The target was the HTH-type transcriptional regulator MalT from Thiospirochaeta perfilievii, or possibly one domain of it: MILSAISDKKYKLIREYNLSIREVEIVELIVNGLSNNEIGSHLMISTSTVKKHVYNIFTKLNVGSRAQLILQVNRT

The starting binder was a 120-residue nanobody: EVQLVESGGGLVQAGGSLRLSCAASGFTFSDNIMTWYRQAPGKEREWVAAIDTDGDTDYADSVKGRFTISRDNSKNTVYLQMNSLKPEDTAVYYCNVLVRRGGDEYDSYWGQGTQVTVSS

Computed backbone of the complex, before any changes:
């Protein structure tokens, strides 16, 4: 049940908002409360690379903050 | 202060082409991702295309191969070339920018939109 709900949300993010698989991973980590530095450590990429992904994600979802992103994702 | 002004919309027959422009001012154009959205009657606004600061582009699946986003930083202008237009492309097209307010936070700015109507 929980895995099915997570899979449905991931699928909607890709289909409805044109997120890449990498962008969905970053969204999931943001929703789980990781900072950009922590996301970089988790994915083994630089903080600056994470920031670029976050900006791209924000443009696709048309949100201006992590708080707005979390609210948008929870509504999806 | 931030202003986005779309132009180039109109009535066109299916299979035709239009080129939209968005003139921008009030921010450092070359530092920002520029984005096109559209909104058809009775539908939510949907993301169409984006072009980043390095000129890399990304498109919604529904427009890939038909639409081309481009930018001219010397004119502070972003373009959307729309080819092989379909009635489903009928919408108000909006230019959008997220401008950094501070930290990792952004303010969103929209133009007034330009109407594109594709007749069958």
């Amino acid at each position: 049940m929980i895995l099915s709900a997570i899979s449905d949300k991931k699928y909607k993010l890709i289909r409805e908002y044109n997120l890449s698989i990498r962008e969905v991973e970053i969204v999931e980590l943001i929703v789980n409360g990781l900072s950009n530095n922590e996301i970089g450590s988790h994915l083994m990429i630089s903080t600056s690379t994470v920031k670029k992904h976050v900006y791209n994600i924000f443009t696709k979802l048309n949100v201006g903050s992590r708080a707005q992103l979390i609210l948008q994702v929870n509504r999806t | 202060e931030v202003q986005l002004v779309e132009s180039g919309g109109g009535l066109v027959q299916a299979g035709g082409s239009l080129r939209l422009s968005c003139a921008a001012s009030g921010f450092t154009f070359s530092d920002n991702i520029m984005t096109w959205y559209r909104q058809a009657p009775g539908k939510e606004r949907e993301w169409v295309a984006a072009i980043d600061t390095d000129g890399d582009t990304d498109y919604a699946d529904s427009v890939k191969g038909r639409f081309t986003i481009s930018r001219d930083n010397s004119k502070n202008t972003v373009y959307l070339q729309m080819n092989s237009l379909k009635p489903e492309d009928t919408a108000v097209y909006y230019c959008n920018v997220l401008v950094r307010r501070g930290g990792d936070e952004y303010d969103s700015y929209w133009g007034q939109g330009t109407q594109v109507t594709v007749s069958s």

The site was mostly helical, with MalT's Tyr55, Asn56, Phe58 and Thr59 flanked by the positive charges of Lys52 and Lys60 and followed by a loop from Asn62 to Ser65. The nanobody's CDR1 lay against Tyr55, its CDR2 offered aspartates to both lysines, and its CDR3 reached across Phe58 to the loop. Numbering here is sequential along each chain and follows no antibody scheme. All structures were computed, so read every effect on binding as a prediction rather than a measurement. Each step mutated the parent sequence, meaning the best design up to that point.

The first step, I33W in CDR1, was predicted to be neutral. Ile33 had rested against MalT's Tyr55, Asn56 and Thr59, with a backbone hydrogen bond to Tyr55. Tryptophan reached the target's Lys52 but gave up Thr59 and that bond, and the binder's Asn32 and Ser108 lost hydrogen bonds too. The extra bulk seemed only to trade contacts, and isoleucine stayed.

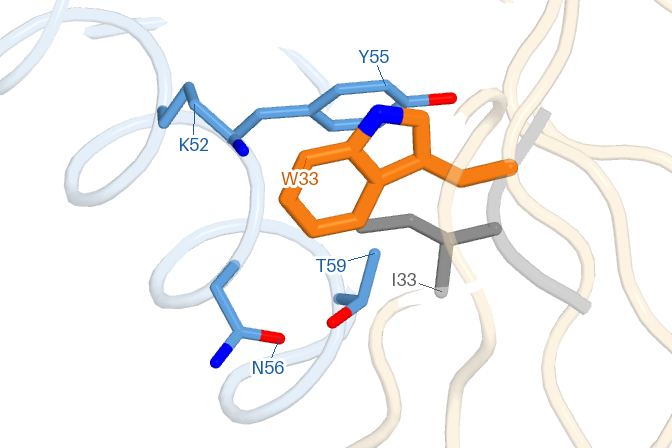
I33W, with the old side chain in gray, the new one in orange, and MalT's Lys52, Tyr55, Asn56 and Thr59 in blue. In every panel, a dashed line is a polar contact in that particular model; some don't hold up in repeat predictions, and the text doesn't count them.

With D58W in CDR2, predicted affinity was far lower. The binder's Asp58 had formed a salt bridge with MalT's Lys60, and the mutant could not be placed reliably on the target. In this parent, a large ring apparently could not make up for the lost charge pair.

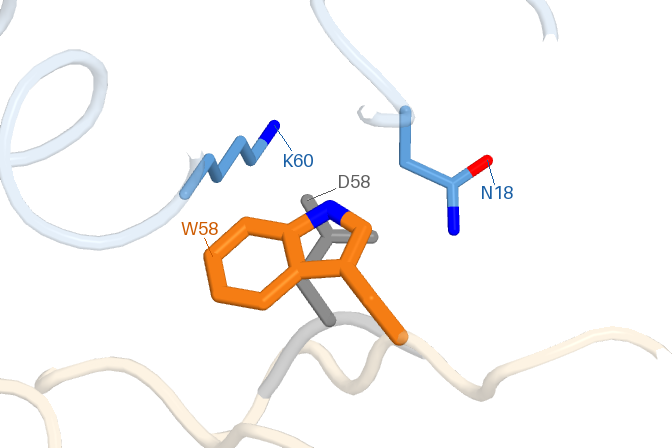
D58W beside MalT's Asn18 and Lys60.

The pair D31V and L98T was predicted to be severely damaging. Asp31 in CDR1 had only grazed MalT's Tyr55, whereas Leu98 in CDR3 had packed against Tyr55, Phe58 and Thr59. No dependable complex emerged. A short, polar threonine may suit that aromatic patch poorly, though the two mutations were not tested apart.

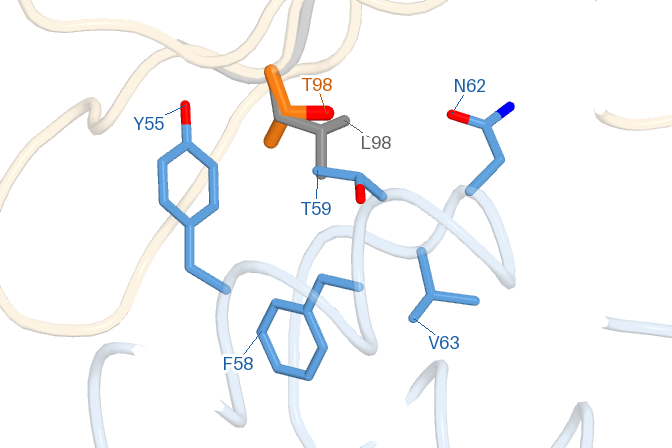
L98T laid onto the parent's pose, among MalT's Tyr55, Phe58, Thr59, Asn62 and Val63.

Next came I33Y with Y106V, and predicted binding was reduced. Tyr33 kept only the packing against MalT's Tyr55, and neighboring Asn32 lost its hydrogen bond. In CDR3, Val106 preserved a backbone-to-backbone hydrogen bond with the target's Gly64 but no longer reached Tyr55 or Phe58. Either set of losses could have contributed.

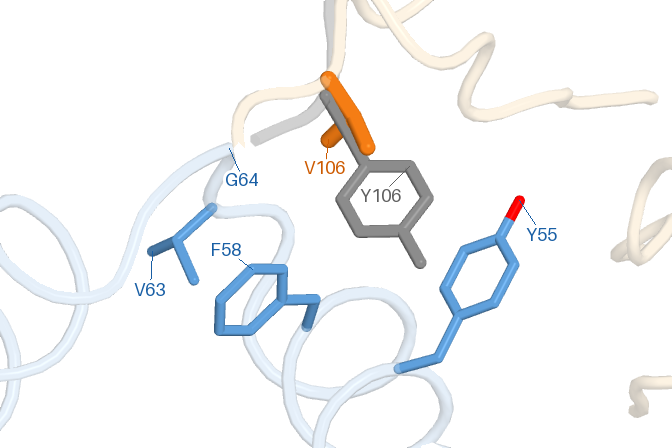
Y106V with MalT's Tyr55, Phe58, Val63 and Gly64.

D58Y was predicted to be strongly deleterious. Like tryptophan, tyrosine removed the charge that paired with MalT's Lys60 and left the binding geometry uncertain. Neither aromatic residue was accepted at this position in the starting sequence.

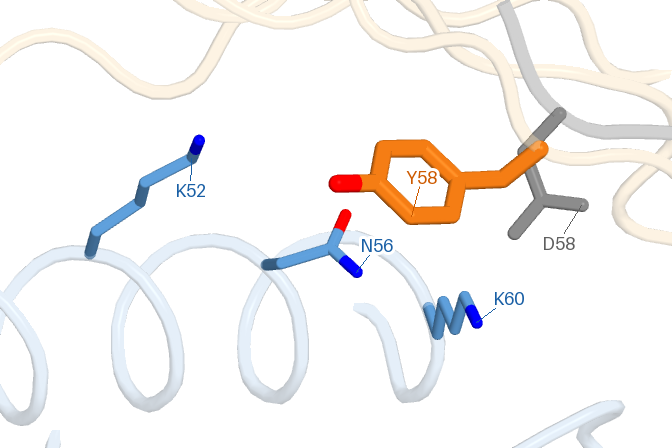
D58Y near MalT's Lys52, Asn56 and Lys60.

Y106T, on its own, was expected to reduce affinity sharply. There was no trustworthy structure to inspect, but threonine lacks the broad ring that Tyr106 had laid against MalT's Tyr55 and Phe58. Together with the valine variant, this suggested that a small branched side chain was a poor substitute.

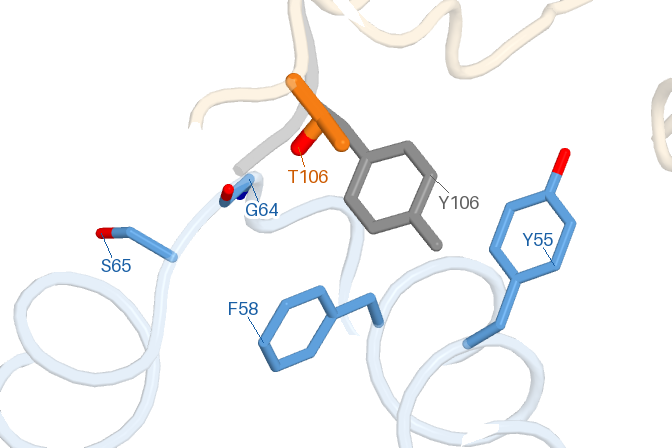
Y106T laid onto the parent's pose, with MalT's Tyr55, Phe58, Gly64 and Ser65.

The following step, I33N, was predicted to be beneficial. Asparagine retained the backbone hydrogen bond and packing with MalT's Tyr55, and it hydrogen-bonded to Asn56, which isoleucine had merely leaned on. Packing against the target's Thr59 passed from the binder's Leu98 to Thr35. A compact amide probably matched this polar spot better than a hydrocarbon or a big ring. I33N entered the parent sequence.

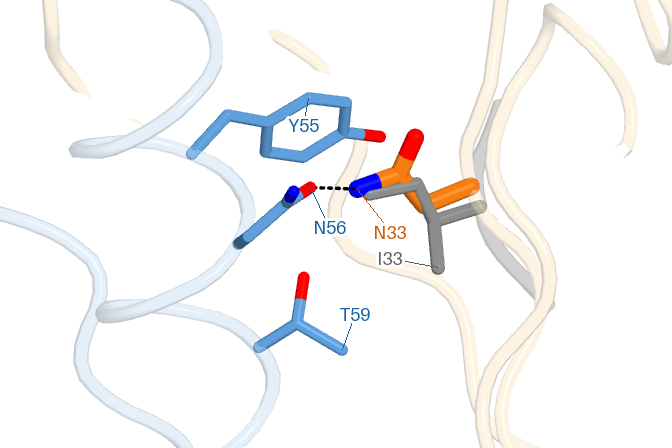
I33N with MalT's Tyr55, Asn56 and Thr59.

Combining D58E with N96W left predicted affinity much lower. The binder's Asp58 had paired with MalT's Lys60 while sitting near the like charge of Glu23, and Asn96 in CDR3 had just brushed the target's Asn62. A longer acid might worsen the repulsion, or tryptophan might crowd the interface, but without a reliable model the cause stayed open.

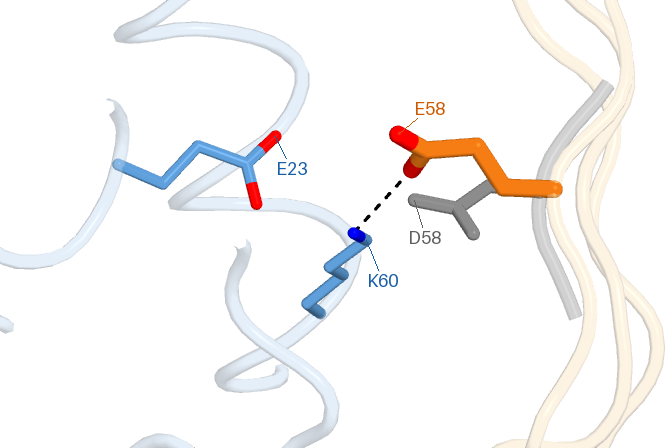
D58E with MalT's Glu23 and Lys60.

N32Q in CDR1 was predicted to be tolerated, with no clear gain. The longer amide lost Asn32's hydrogen bond to MalT's Tyr55, while the binder's Asp104 picked up contacts with the target's Asn36 and Arg66. These and other shifts may have canceled out, and the mutation was not kept.

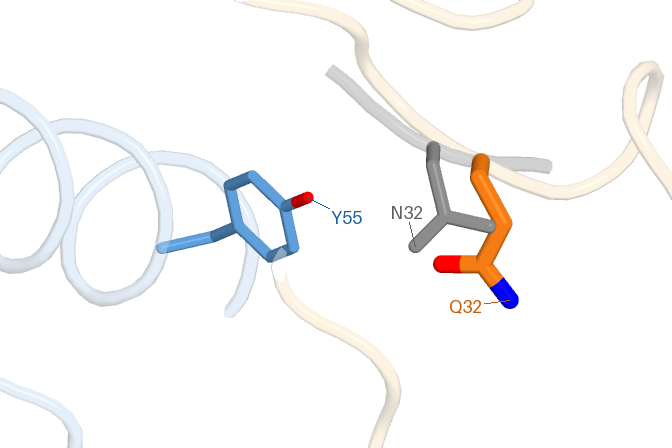
N32Q next to MalT's Tyr55.

D58W was then tried again, now alongside Asn33, and was predicted to be advantageous. Tryptophan gave up the salt bridge but packed against MalT's Asn56 and Lys60, and it removed a negative charge near Glu23. The binder's Asp52 gained a hydrogen bond to Asn56 and its Tyr59 backbone gained one to the target's Asn18, although framework Tyr37 lost its bond to the backbone of MalT's Thr59.

This mutation was carried forward. Only I33N separated the two backgrounds in which it had been tested, so the effect of position 58 depended on position 33. Both new side chains met the target's Asn56, and perhaps Asn33 anchored the binder well enough to make the salt bridge dispensable.

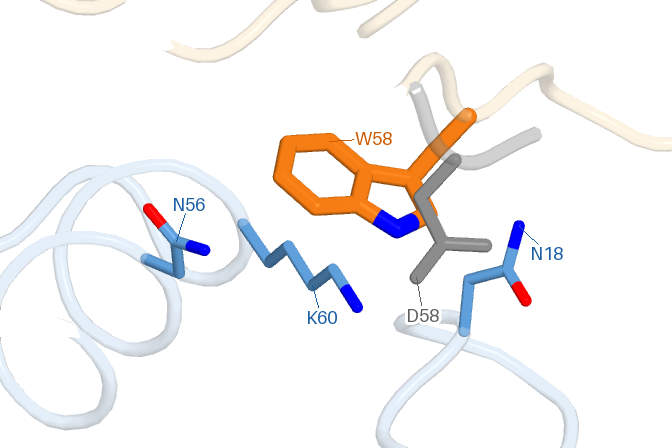
D58W with MalT's Asn18, Asn56 and Lys60.

Predicted binding was reduced by W58Y together with E105S. Tyr58 still touched MalT's Lys60 but not Asn56, and the binder's Asp52 lost its bond to that asparagine. Position 105 in CDR3 skimmed the target's Gly64 and Ser65 both before and after. The smaller ring was therefore the likelier cause, though it was not isolated.

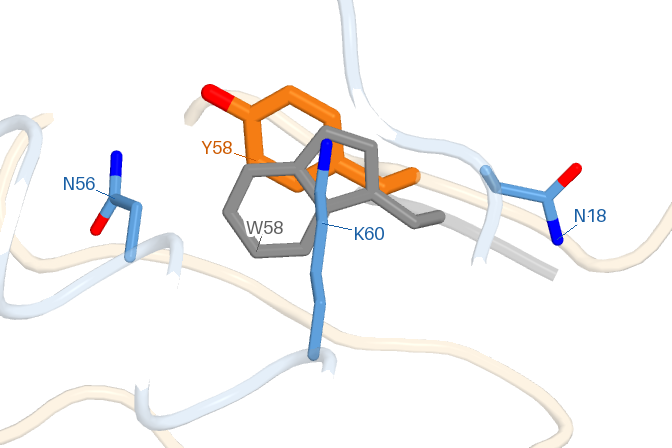
W58Y with MalT's Asn18, Asn56 and Lys60.

A50G plus L98V was predicted to be deleterious. In CDR2, glycine lost alanine's faint contact with MalT's Thr59. Val98 held on to the target's Tyr55 but fell short of Phe58, and the binder's Asp52 and Trp58 both let go of Asn56. Trimming two side chains plausibly loosened the fit, with the share of each unknown.

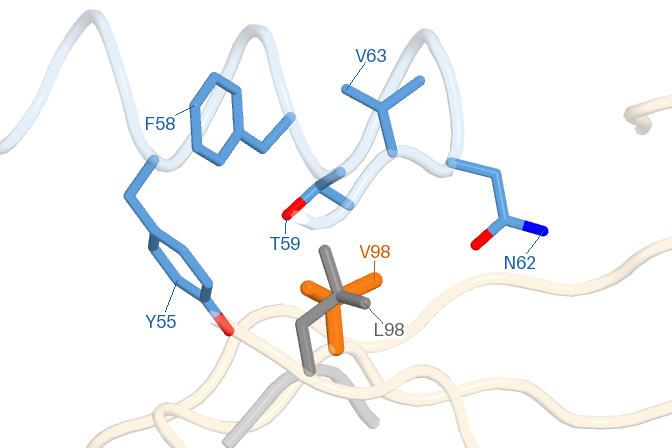
L98V among MalT's Tyr55, Phe58, Thr59, Asn62 and Val63.

After Y59H in CDR2, predicted binding was essentially unchanged. This residue bonded to MalT's Asn18 through its backbone, which histidine did equally well, so the side chain seemed to matter little. The parent kept its tyrosine.

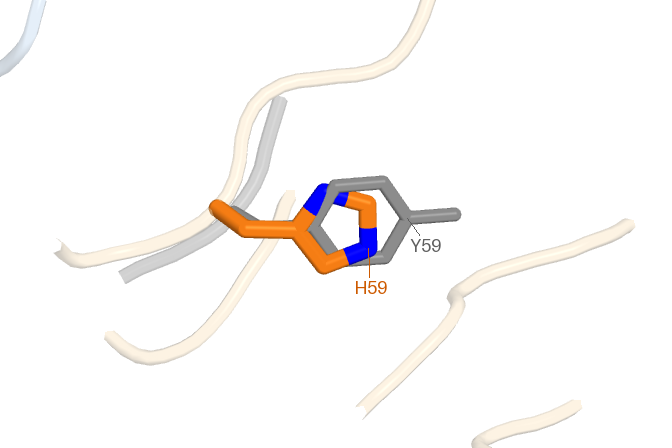
A close-up of Y59H in the nanobody.

M34L in CDR1 was predicted to be neutral. Neither side chain made lasting contact with MalT, and a regained contact between framework Trp47 and the target's Asn18 brought no evident benefit. Methionine stayed.

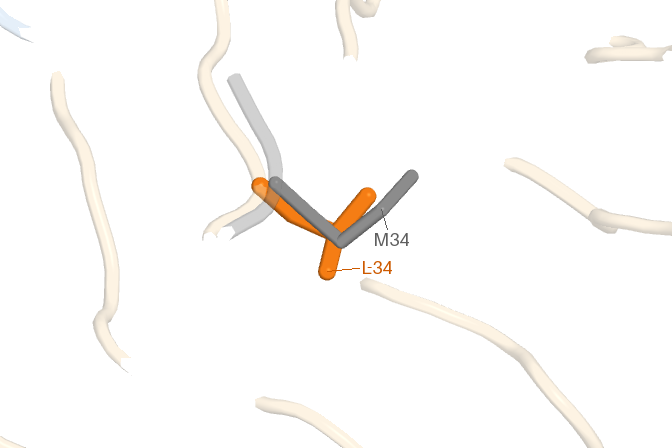
A close-up of M34L in the nanobody.

Together, D31N and G103D were expected to enhance affinity. Neither did much directly: Asn31 grazed MalT's Tyr55 as aspartate had, and Asp103 in CDR3 just reached Lys51, where glycine had made no steady contact. The larger change was next door, as the binder's Asp104 settled against the target's Val54, Phe58 and Arg66, while Tyr106 lost its packing on Gly64. Replacing a flexible glycine may have reshaped the loop, but neither mutation could be credited alone. Both joined the parent sequence.

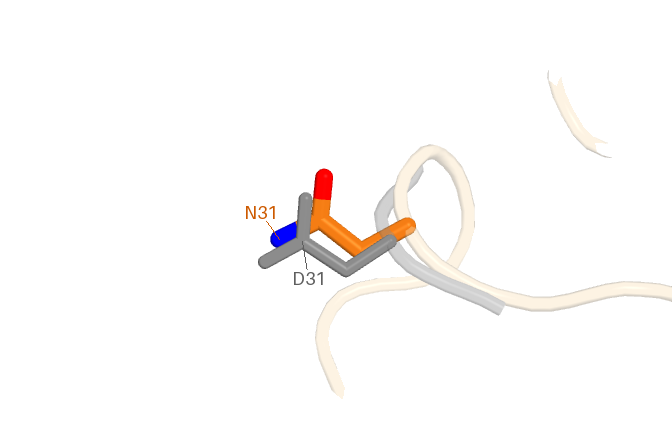
A close-up of D31N in the nanobody.

W58D with D104G gave a far lower predicted affinity. Asp58 recovered the salt bridge to MalT's Lys60, but also its closeness to Glu23, and the ring's packing on Asn56 was gone. Gly104 lost everything aspartate had supplied, including a hydrogen bond to the target's Asn36, a salt bridge to Arg66, and packing on Val54 and Phe58. The drop exceeded the earlier gain from Trp58, hinting that Asp104 mattered as well.

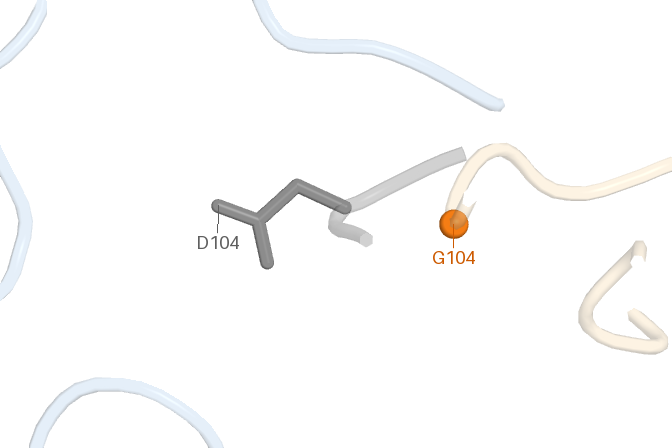
D104G, with the parent binder laid onto the variant's pose.

D52Y in CDR2 was predicted to be damaging. Asp52 had formed a salt bridge with MalT's Lys52 and a hydrogen bond with Asn56. Tyrosine bonded to the target's Glu23 and Lys60 instead and lay against Asn56 and Lys60, while the binder's Trp58 lost Asn56 and touched Ser20. The new contacts apparently did not repay the lost charge pair and the disturbance to Trp58, so aspartate remained.

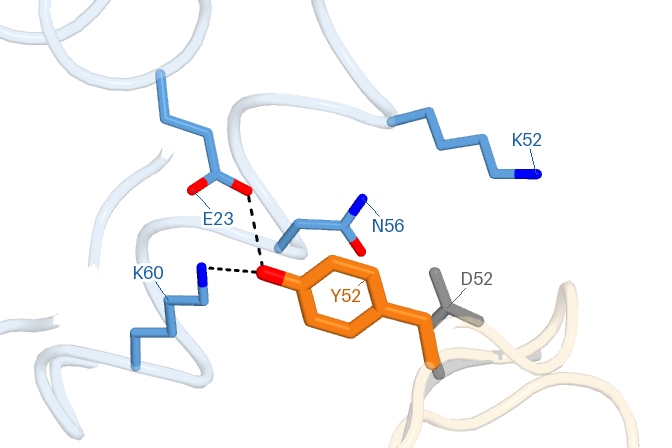
D52Y with MalT's Glu23, Lys52, Asn56 and Lys60.

The best design overall carried D31N, I33N, D58W and G103D, with a confidently modeled interface and much higher predicted affinity than the start: EVQLVESGGGLVQAGGSLRLSCAASGFTFSNNNMTWYRQAPGKEREWVAAIDTDGDTWYADSVKGRFTISRDNSKNTVYLQMNSLKPEDTAVYYCNVLVRRGDDEYDSYWGQGTQVTVSS

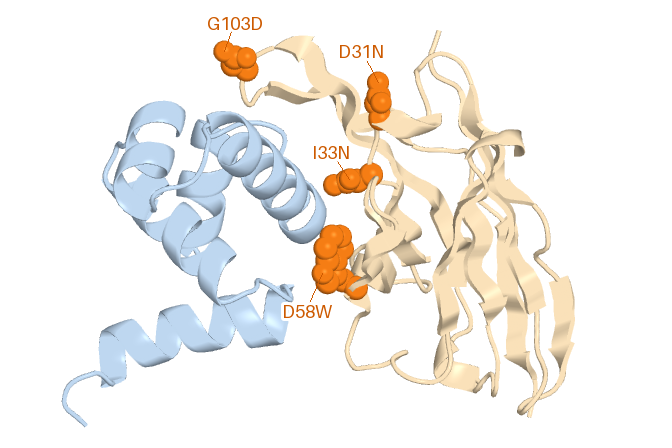
The final complex, with MalT in pale blue, the nanobody in pale orange, and side chains that differ from the start as orange spheres.

For this face of MalT, the predictions favored substantial hydrophobic side chains over Tyr55 and Phe58, supplied by the binder's Leu98 and Tyr106, which also made backbone hydrogen bonds. Around them they favored compact polar residues: Asn32 bonded to the target's Tyr55, and Asn33 to its Asn56 and Thr59. Acids met the positive edges, with the binder's Asp52 and Asp54 at Lys52 and its Asp104 at Arg66. Against MalT's Asn56 and Lys60, tryptophan was the preferred residue at binder position 58, but only with Asn33 in place.

The predictions disfavored variants that shortened binder residues 98 or 106, removed the aspartates at 52 or 104, or put an aromatic ring at 58 while position 33 was still isoleucine. Extra bulk at 33 and conservative swaps at 34 and 59 offered no predicted gain.